# Side-chain replacements in an antibody Fv against a ferredoxin domain

The target was a 2Fe-2S ferredoxin-type domain-containing protein from Pseudomonadota.

Target sequence: MAKINYRLADGTDQVVDVPQGWSLMEGAVKNGLRGILADCGGACSCATCQVVIPDDWLARLSPASEEEEAMMEFAAEPQSGSRLSCQIPVTDAMDGMVVQLPKTQLI

Starting Fv, numbered sequentially along each chain: VH: QVQLQQPGAELVKPGASVKLSCKASGYKFEFEKMHWVKQRPGHGLEWIGEIFPAGGDTNYNEKIQKKATLTADKSSSTAFMQLSSLTSEDSAVYYCARLNNLPVMDVWGAGTTVTVSS VL: DILLTQSPAILSVSPGERVSFSCRASQSVKKMLHWYQQRTNGSPRLLIKYAKILNSGIPSRFSGSGSGTDFTLSINSVESEDIANYYCQQLASHPITFGSGTKLEIK

Here is the predicted structure of the unmutated complex.
């Protein structure tokens, strides 16, 4: 289990206990944060949306796959630290990690 | 191993309805979209729609007359497509396909052949 | 809707020849273009994802290229087991669309 802080674009936080081996997307959806899915830039058919990982946490994650990089071309407001939430499995080392949702998921 | 199990054939009369099943195994069913694709004999592949089982959210192909209703049962890991008001134009093979989170339709069922005959 | 135009409708080649399949999109799909093989009486089988990434378990004689609107699937040395229909698919925009297909025949 790791406590993940899902930070919405409006600055509100939702802290969720996510089992190890679940993805960030699965943790969000299971805990009622279905908005993570609704705004993948309109072009995305995936069950996930992008998140922004702070630099201090980003360096500790496995690099994005070739597939994730190709799909990121469709992400709304791609920026430094953008990752796809379905592509990041949660580990116990991620306890306290902050995950920022982009503004386009609210507009 | 990911598998999608579909019944092989359905014979139905014009005007009737049929409910097609797609039983999934080997992955977290509720977190990956299920898609349905139609293929008439001698024709290509036509996307019908998708469902996200966790919430039941659906999208349908707007270019197709609204014949299909997609549902999912998380407890049985089974997706369903009901086709209503069937005509001969609905005679086809109907595939379910799992859209993984890459996303890609990487696993397909064997398809159900629906025959609409008087 | 994004129209995918495949050409030619039929390719007829000898065993061991190189063959290429064309797929043109009516508007940019970036790299969100996938290729499928469908043998007679079979389900579609994923070959190439994101225009160029070989799917696991697919023989290395298959390759893909392109981005935006023009895409190519290639088989560098055709084998008899490659007799099938080949479809491109875009996931860049709803509705999801497939090309009309190209049938590969062996002389």
């Amino acid at each position: 289990m790791a406590k993940i802080n899902y930070r919405l674009a409006d600055g509100t936080d939702q802290v969720v206990d996510v089992p190890q081996g679940w993805s960030l997307m699965e943790g969000a959806v299971k805990n009622g944060l279905r908005g993570i899915l609704a705004d993948c830039g309109g072009a995305c058919s995936c069950a996930t949306c992008q998140v922004v990982i702070p630099d201090d946490w980003l360096a500790r994650l496995s690099p994005a796959s070739e597939e994730e990089e190709a799909m990121m071309e469709f992400a709304a407001e791609p920026q430094s630290g953008s990752r796809l939430s379905c592509q990041i499995p949660v580990t116990d080392a991620m306890d306290g990690m902050v995950v920022q949702l982009p503004k386009t998921q609210l507009i | 191993q990911v598998q999608l199990q579909q019944p092989g054939a359905e014979l139905v009369k014009p005007g009737a309805s049929v409910k097609l099943s797609c039983k999934a195994s080997g992955y977290k069913f509720e977190f990956e979209k299920m898609h349905w694709v139609k293929q008439r004999p001698g024709h290509g592949l036509e996307w019908i729609g998708e469902i996200f089982p966790a919430g039941g959210d659906t999208n349908y192909n707007e270019k197709i007359q609204k014949k299909a209703t997609l549902t999912a049962d998380k407890s049985s890991s089974t997706a369903f497509m009901q086709l209503s008001s069937l005509t001969s134009e609905d005679s086809a093979v109907y595939y379910c396909a799992r859209l993984n989170n890459l996303p890609v339709m990487d696993v397909w069922g064997a398809g159900t052949t629906v025959t609409v005959s008087s | 809707d994004i129209l995918l135009t495949q050409s030619p409708a039929i390719l007829s080649v000898s065993p061991g020849e190189r063959v290429s399949f064309s797929c043109r999109a009516s508007q940019s799909v970036k790299k969100m273009l996938h290729w499928y093989q469908q043998r007679t009486n079979g389900s579609p089988r994923l070959l190439i994802k994101y225009a160029k990434i070989l799917n696991s378990g697919i023989p290395s004689r298959f390759s893909g290229s392109g981005s935006g609107t023009d895409f190519t699937l290639s088989i560098n040395s055709v084998e008899s087991e490659d007799i099938a229909n080949y479809y491109c698919q875009q996931l860049a925009s709803h509705p999801i669309t497939f090309g009309s297909g190209t049938k590969l025949e062996i002389k």

All structures and binding changes here were predicted by computer, not measured.

Mutant 1. The predicted outcome of N to Y at VH position 101, with K to Y at VL position 31, was a loss of binding. VH Y101 kept the contact with target C86 and added M25. VL Y31 still lay against target E73 but could not form the lysine's salt bridge, which may have outweighed the added packing. The starting Fv remained the working design.

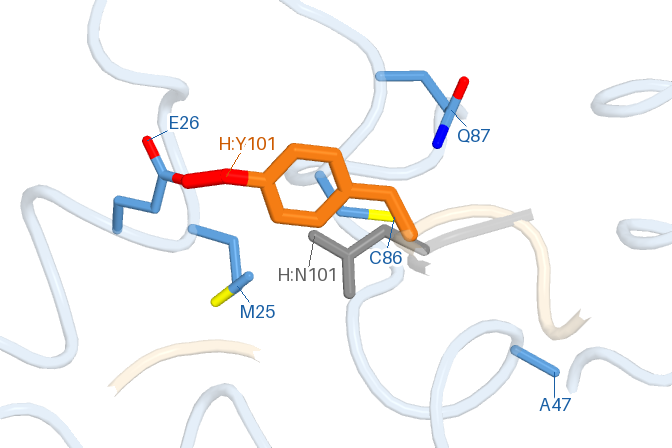
VH N to Y at position 101 near target M25 and C86, with the old side chain gray, the new one orange and target residues blue. In every panel, a dashed line is a polar contact in that particular model; the discussion ignores those that don't recur across predictions.

Mutant 2. Benchmarked against the working design, P to R at VH position 103 with Y to W at VL position 50 ranked higher for predicted binding. VH R103 gave up target S45 and C46, keeping M71. VL W50 retained target E67 and A70 and extended to M71 and F74, so its larger ring plausibly covered this partly hydrophobic patch better. Both replacements were carried forward.

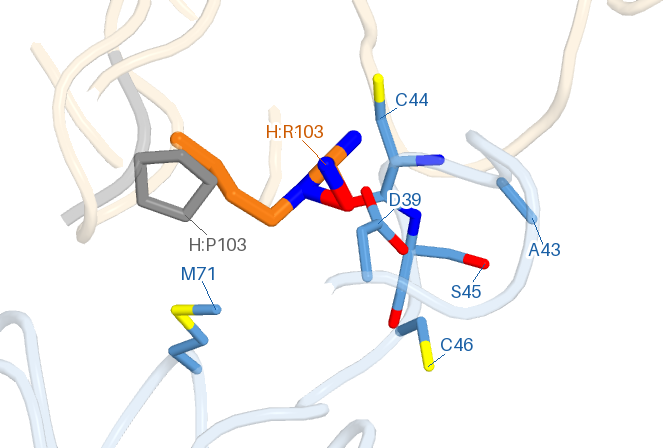
VH P to R at position 103, with target S45, C46 and M71.

Mutant 3. Were the binder to take on G to S at VH position 55, A to K at VL position 92 and I to G at VL position 96, predicted binding would stay about the same. VL K92 met target F74 as alanine had. VH position 55 lost only a glancing contact with target R34, and VL position 96 made no lasting contact either way. None was kept.

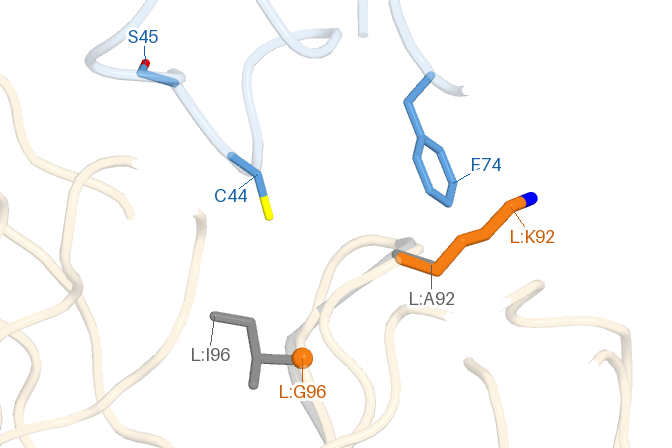
VL A to K at position 92 and I to G at position 96, with target C44, S45 and F74.

Mutant 4. According to the prediction, F to M at VH position 31 with L to F at VH position 99 made the binder much worse at holding the target. VH F31 had rested against target W22, E26, V29 and K30; methionine missed W22. Position 99 never settled against the target, so the missing ring at 31 was the likelier cause. Both were discarded.

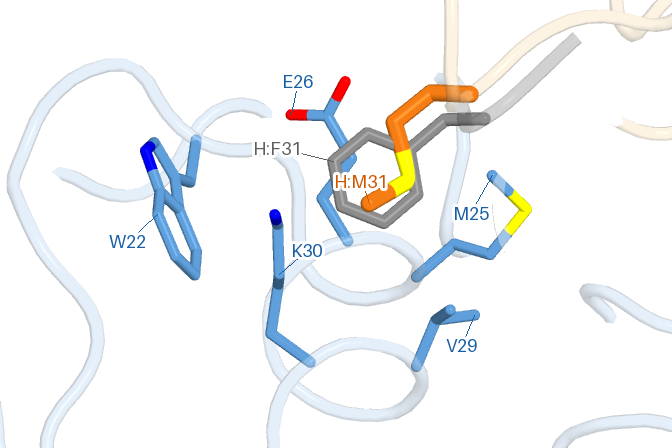
VH F to M at position 31, with target W22, E26, V29 and K30.

Mutant 5. The outcome of F to E at VH position 52, with V to F at VL position 29, was weaker predicted binding. VH E52 traded packing against target R34 for a hydrogen bond to the G41 backbone, and VL position 29 lost its light touch on target F74. The Fv shifted, and the salt bridge from VH D57 to target R34 broke. One new hydrogen bond at position 52 apparently could not compensate, and the working design stood.

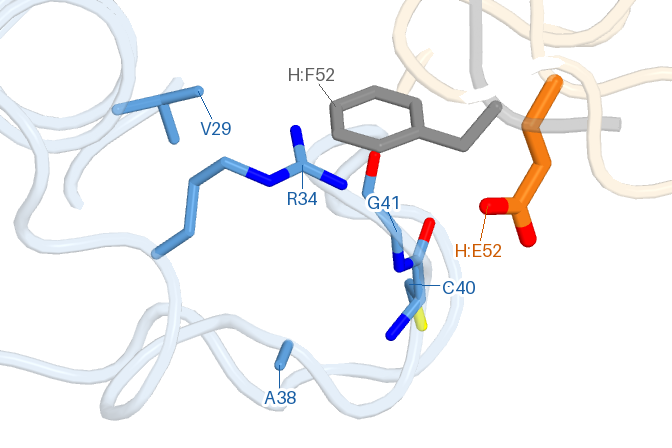
VH F to E at position 52, with target V29, R34 and G41.

Mutant 6. Against the working design, G to Y at VH position 55 with N to Y at VH position 59 ranked higher for predicted binding. Where glycine had only grazed target R34, VH Y55 lay against V29, R34 and L37 and hydrogen-bonded to the V29 backbone. Tyrosine suits such a site, offering both a ring and a hydroxyl. VH Y59 made no consistent contact here, so Y55 probably mattered more. Both were carried forward.

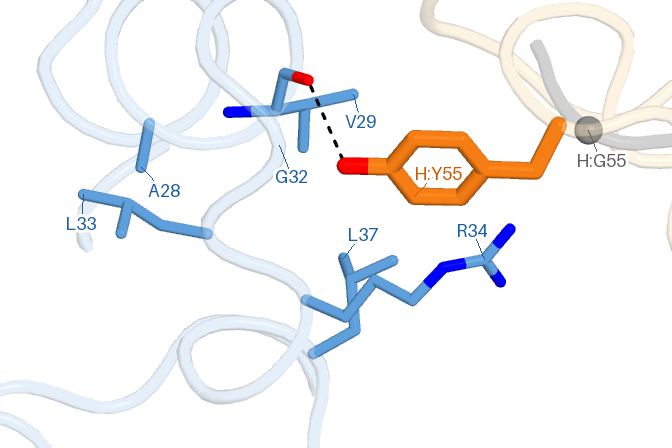
VH G to Y at position 55, with target V29, R34 and L37.

Mutant 7. With F to L at VH position 31 and K to E at VL position 49, the expected result was a large loss of binding. VH L31 no longer reached target W22 or K30. VL K49 had formed a salt bridge with target E67, whereas glutamate put two negative charges together. Either change could have been costly, and neither was kept.

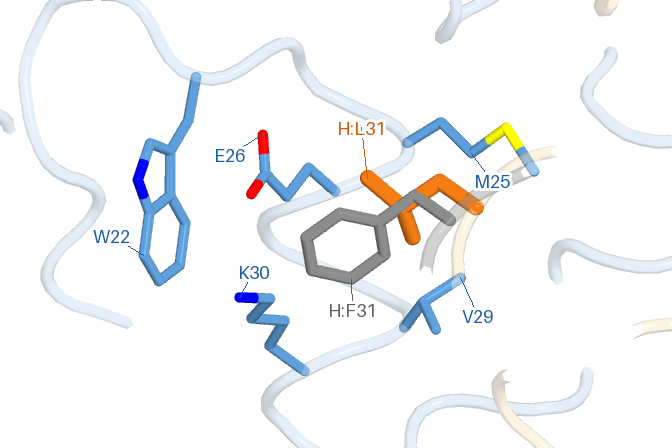
VH F to L at position 31, with target W22, E26, V29 and K30.

Mutant 8. Three VH replacements, E to S at position 30, F to D at position 52 and Y to H at position 55, left the binder far worse at holding the target in the prediction. VH S30 lost the salt bridge to target K30. VH D52 and H55 left target V29 and L37 for G42, which the histidine only brushed. These more polar side chains presumably suited the hydrophobic patch poorly. All were discarded.

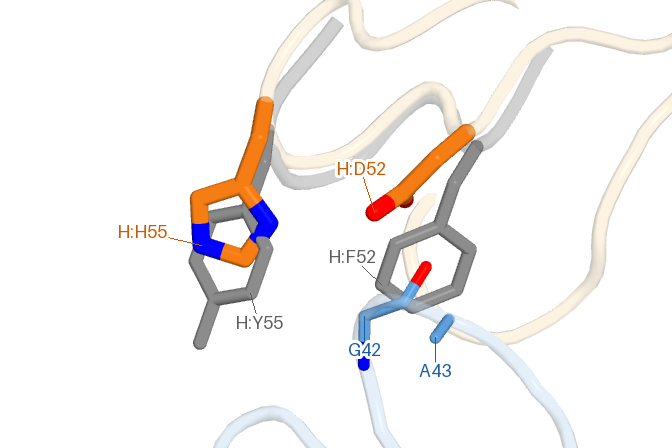
VH Y to H at position 55 and F to D at position 52 near target G42 and A43, with the old binder laid onto the new pose.

Mutant 9. The predicted outcome of K to R at VH position 28, L to K at VH position 102 and S to G at VL position 93 was a gain in binding. VH R28 preserved the contact with target W22 and the E26 salt bridge, adding a hydrogen bond to the G21 backbone. VH K102 lost target E68 but stayed against E67 and Q87, now hydrogen-bonding to Q87. VL position 93 remained uninvolved. The added hydrogen bonds may explain the gain, and all three replacements were carried forward.

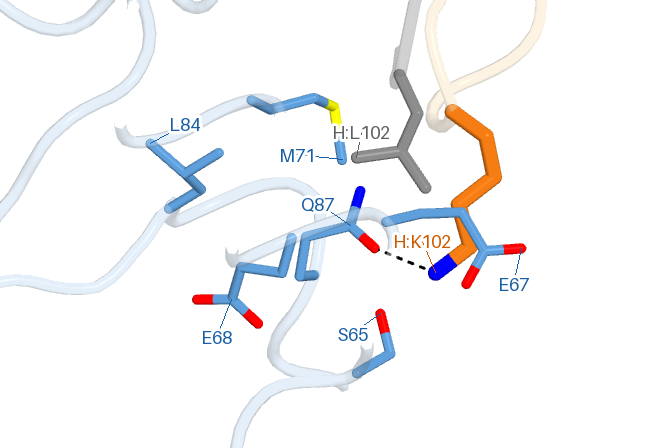
VH L to K at position 102, with target E67, E68 and Q87.

Mutant 10. Compared with the working design, Y to V at VH position 55, M to F at VL position 32 and W to M at VL position 50 ranked far lower for predicted binding. VH V55 lost the backbone hydrogen bond and touched only target R34, while VL M50 merely skimmed target E67 and A70. VL F32 added target A70 and M71 to its F74 contact, seemingly too little to offset two lost rings. None was kept.

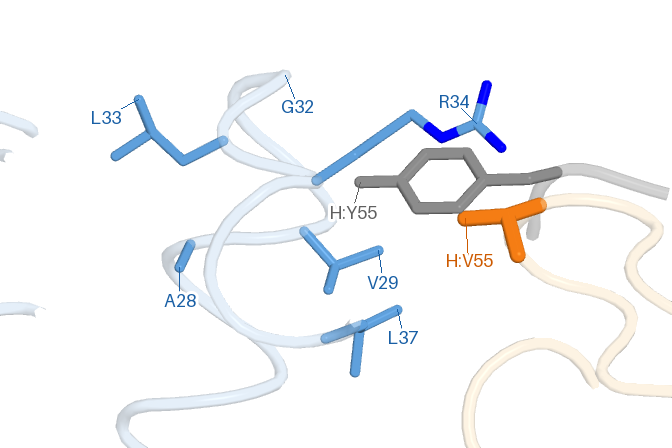
VH Y to V at position 55, with target V29, R34 and L37.

Mutant 11. Were the binder to take on R to K at VH position 28 and F to I at VH position 52, predicted binding would fall sharply. VH K28 kept the salt bridge to target E26 but lost the G21 hydrogen bond. VH I52 hardly reached target L37, where phenylalanine had covered both V29 and L37, suggesting that hydrophobicity without reach was insufficient. The working design stood.

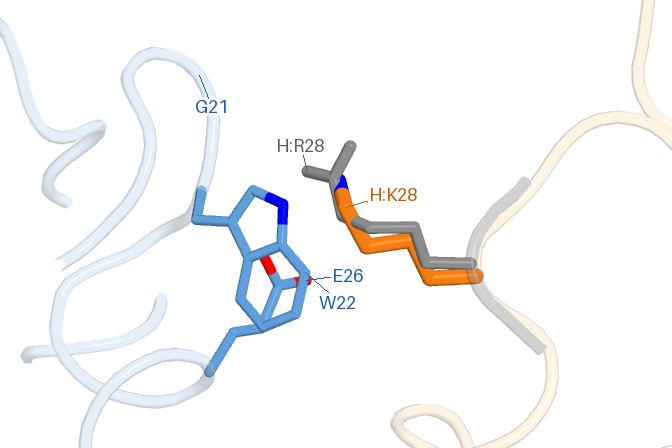
VH R to K at position 28, with target G21, W22 and E26.

Mutant 12. According to the prediction, F to L at VH position 31 with K to P at VL position 30 greatly weakened the binder's hold. This time VH L31 reached target W22 but again missed K30. VL P30 stayed against target F74 without the hydrogen bond to the E73 backbone, which proline cannot donate. VL H94 also lost target G42 and A43. Both replacements were discarded.

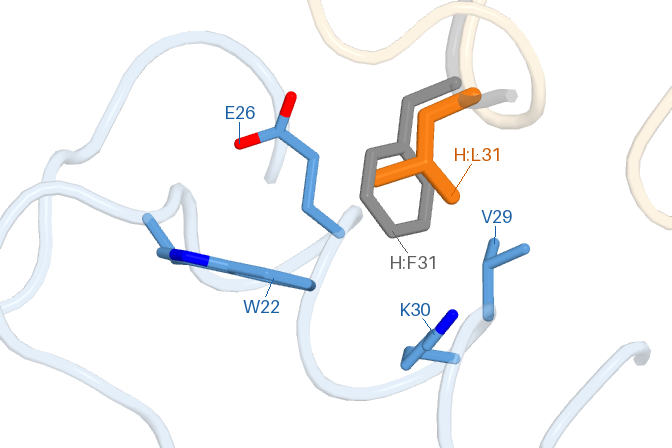
VH F to L at position 31, with target W22, E26, V29 and K30.

Mutant 13. The outcome of F to S at VH position 31, with K to R at VH position 102, was a large predicted loss of binding. The complex could not be modelled reliably, so no new contacts could explain it. Serine was probably too small to replace the ring beside target W22 and V29, and arginine's effect near target Q87 remained unknown. Neither was kept.

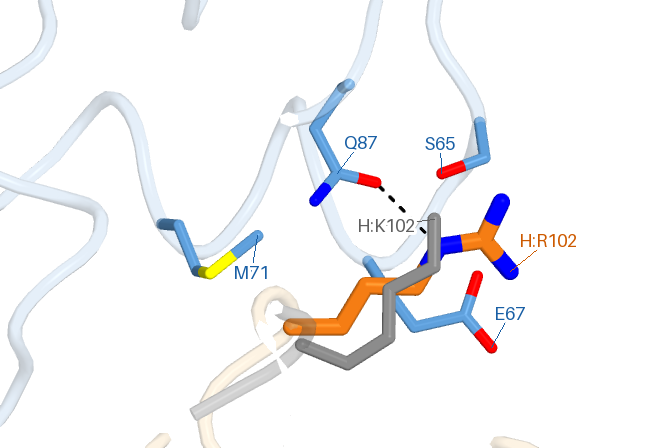
VH K to R at position 102, with target E67 and Q87.

Mutant 14. Benchmarked against the working design, F to I at VH position 31, V to W at VL position 29 and W to M at VL position 50 ranked far lower for predicted binding. VH I31 retained only target E26, and VL M50 only target A70. VL W29, despite its bulk, grazed target F74 just as valine had. The loss of two broad aromatic contacts was the likely cause, and all three were discarded.

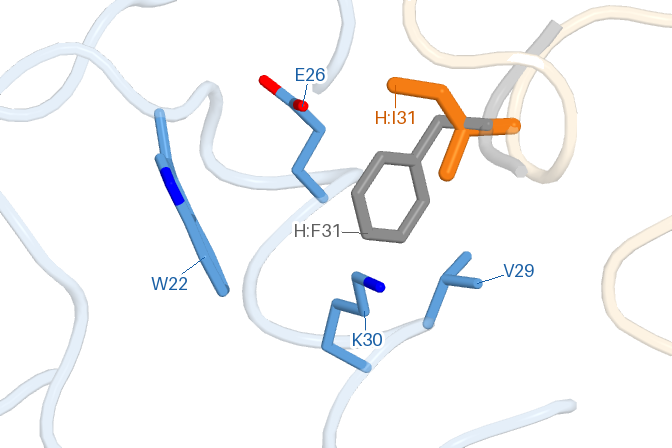
VH F to I at position 31, with target W22, E26, V29 and K30.

Mutant 15. With F to D at VH position 31 and W to F at VL position 50, the expected result was much weaker binding. No dependable pose emerged. Aspartate would have brought a negative charge near target E26, and phenylalanine offered less surface than tryptophan for target M71 and F74, but both explanations were conjecture. The working design stood.

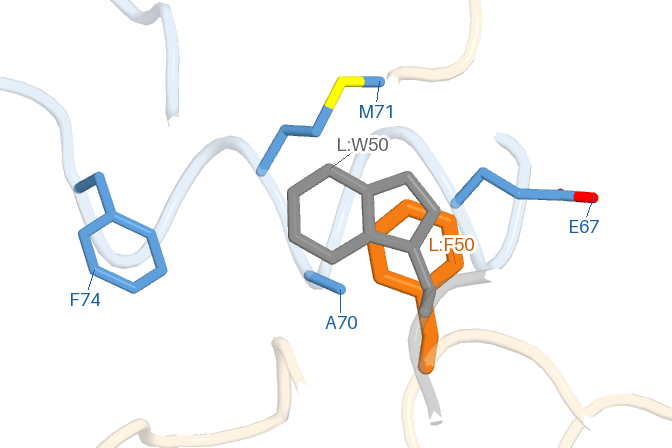
VL W to F at position 50, with target E67, A70, M71 and F74.

Mutant 16. In the prediction, F to Y at VH position 31 with K to Y at VH position 33 made the binder worse at holding the target. VH Y31 preserved the phenylalanine's contacts, and VH Y33 met target C44 where lysine had brushed S45. However, VH E30 lost its salt bridge to target K30, and VL H94 moved from target G42 to S45. The contacts did not reveal which replacement was responsible, and neither was kept.

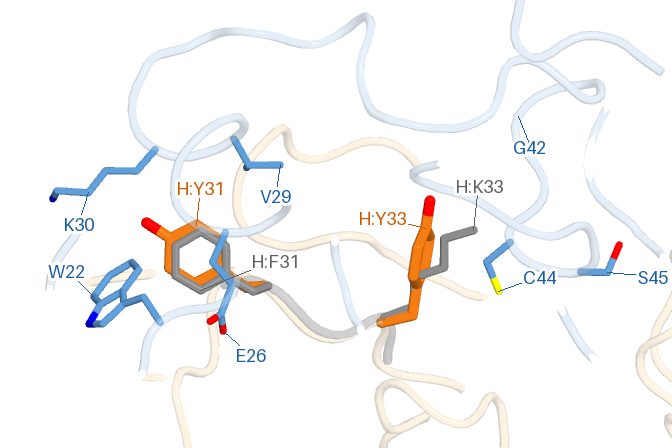
VH F to Y at position 31 and K to Y at position 33, with target W22, K30, C44 and S45.

The best design was mutant 9, whose predicted binding far exceeded the starting Fv's, with a confidently modelled interface. It accumulated VH R28, Y55, Y59, K102 and R103, and VL W50 and G93.

Final sequence: VH: QVQLQQPGAELVKPGASVKLSCKASGYRFEFEKMHWVKQRPGHGLEWIGEIFPAYGDTYYNEKIQKKATLTADKSSSTAFMQLSSLTSEDSAVYYCARLNNKRVMDVWGAGTTVTVSS VL: DILLTQSPAILSVSPGERVSFSCRASQSVKKMLHWYQQRTNGSPRLLIKWAKILNSGIPSRFSGSGSGTDFTLSINSVESEDIANYYCQQLAGHPITFGSGTKLEIK

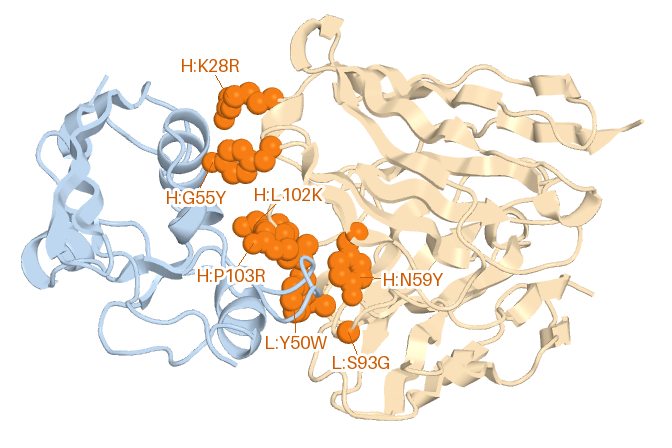
The final complex, with the target pale blue, the binder pale orange and side chains that differ from the start as orange spheres.

No replacement was tested alone, so each position's preference is an inference. The predictions favored aromatic rings on three target patches: VH F31 against W22 and V29, VH F52 and Y55 against V29 and L37, and VL W50 against A70, M71 and F74. Around these, they favored complementary charges: VH R28 with target E26, VH E30 with target K30, VH D57 with target R34, and VL K49 and K52 with target E67 and E66. They also favored hydrogen bonds from VH R28, VH Y55 and VL K30 to the target backbone, and from VH K102 to target Q87. They disfavored smaller, aliphatic or acidic substitutes for the rings, a negative charge facing target E67, and any replacement tried at VH position 31, where even the mutant with tyrosine lost ground.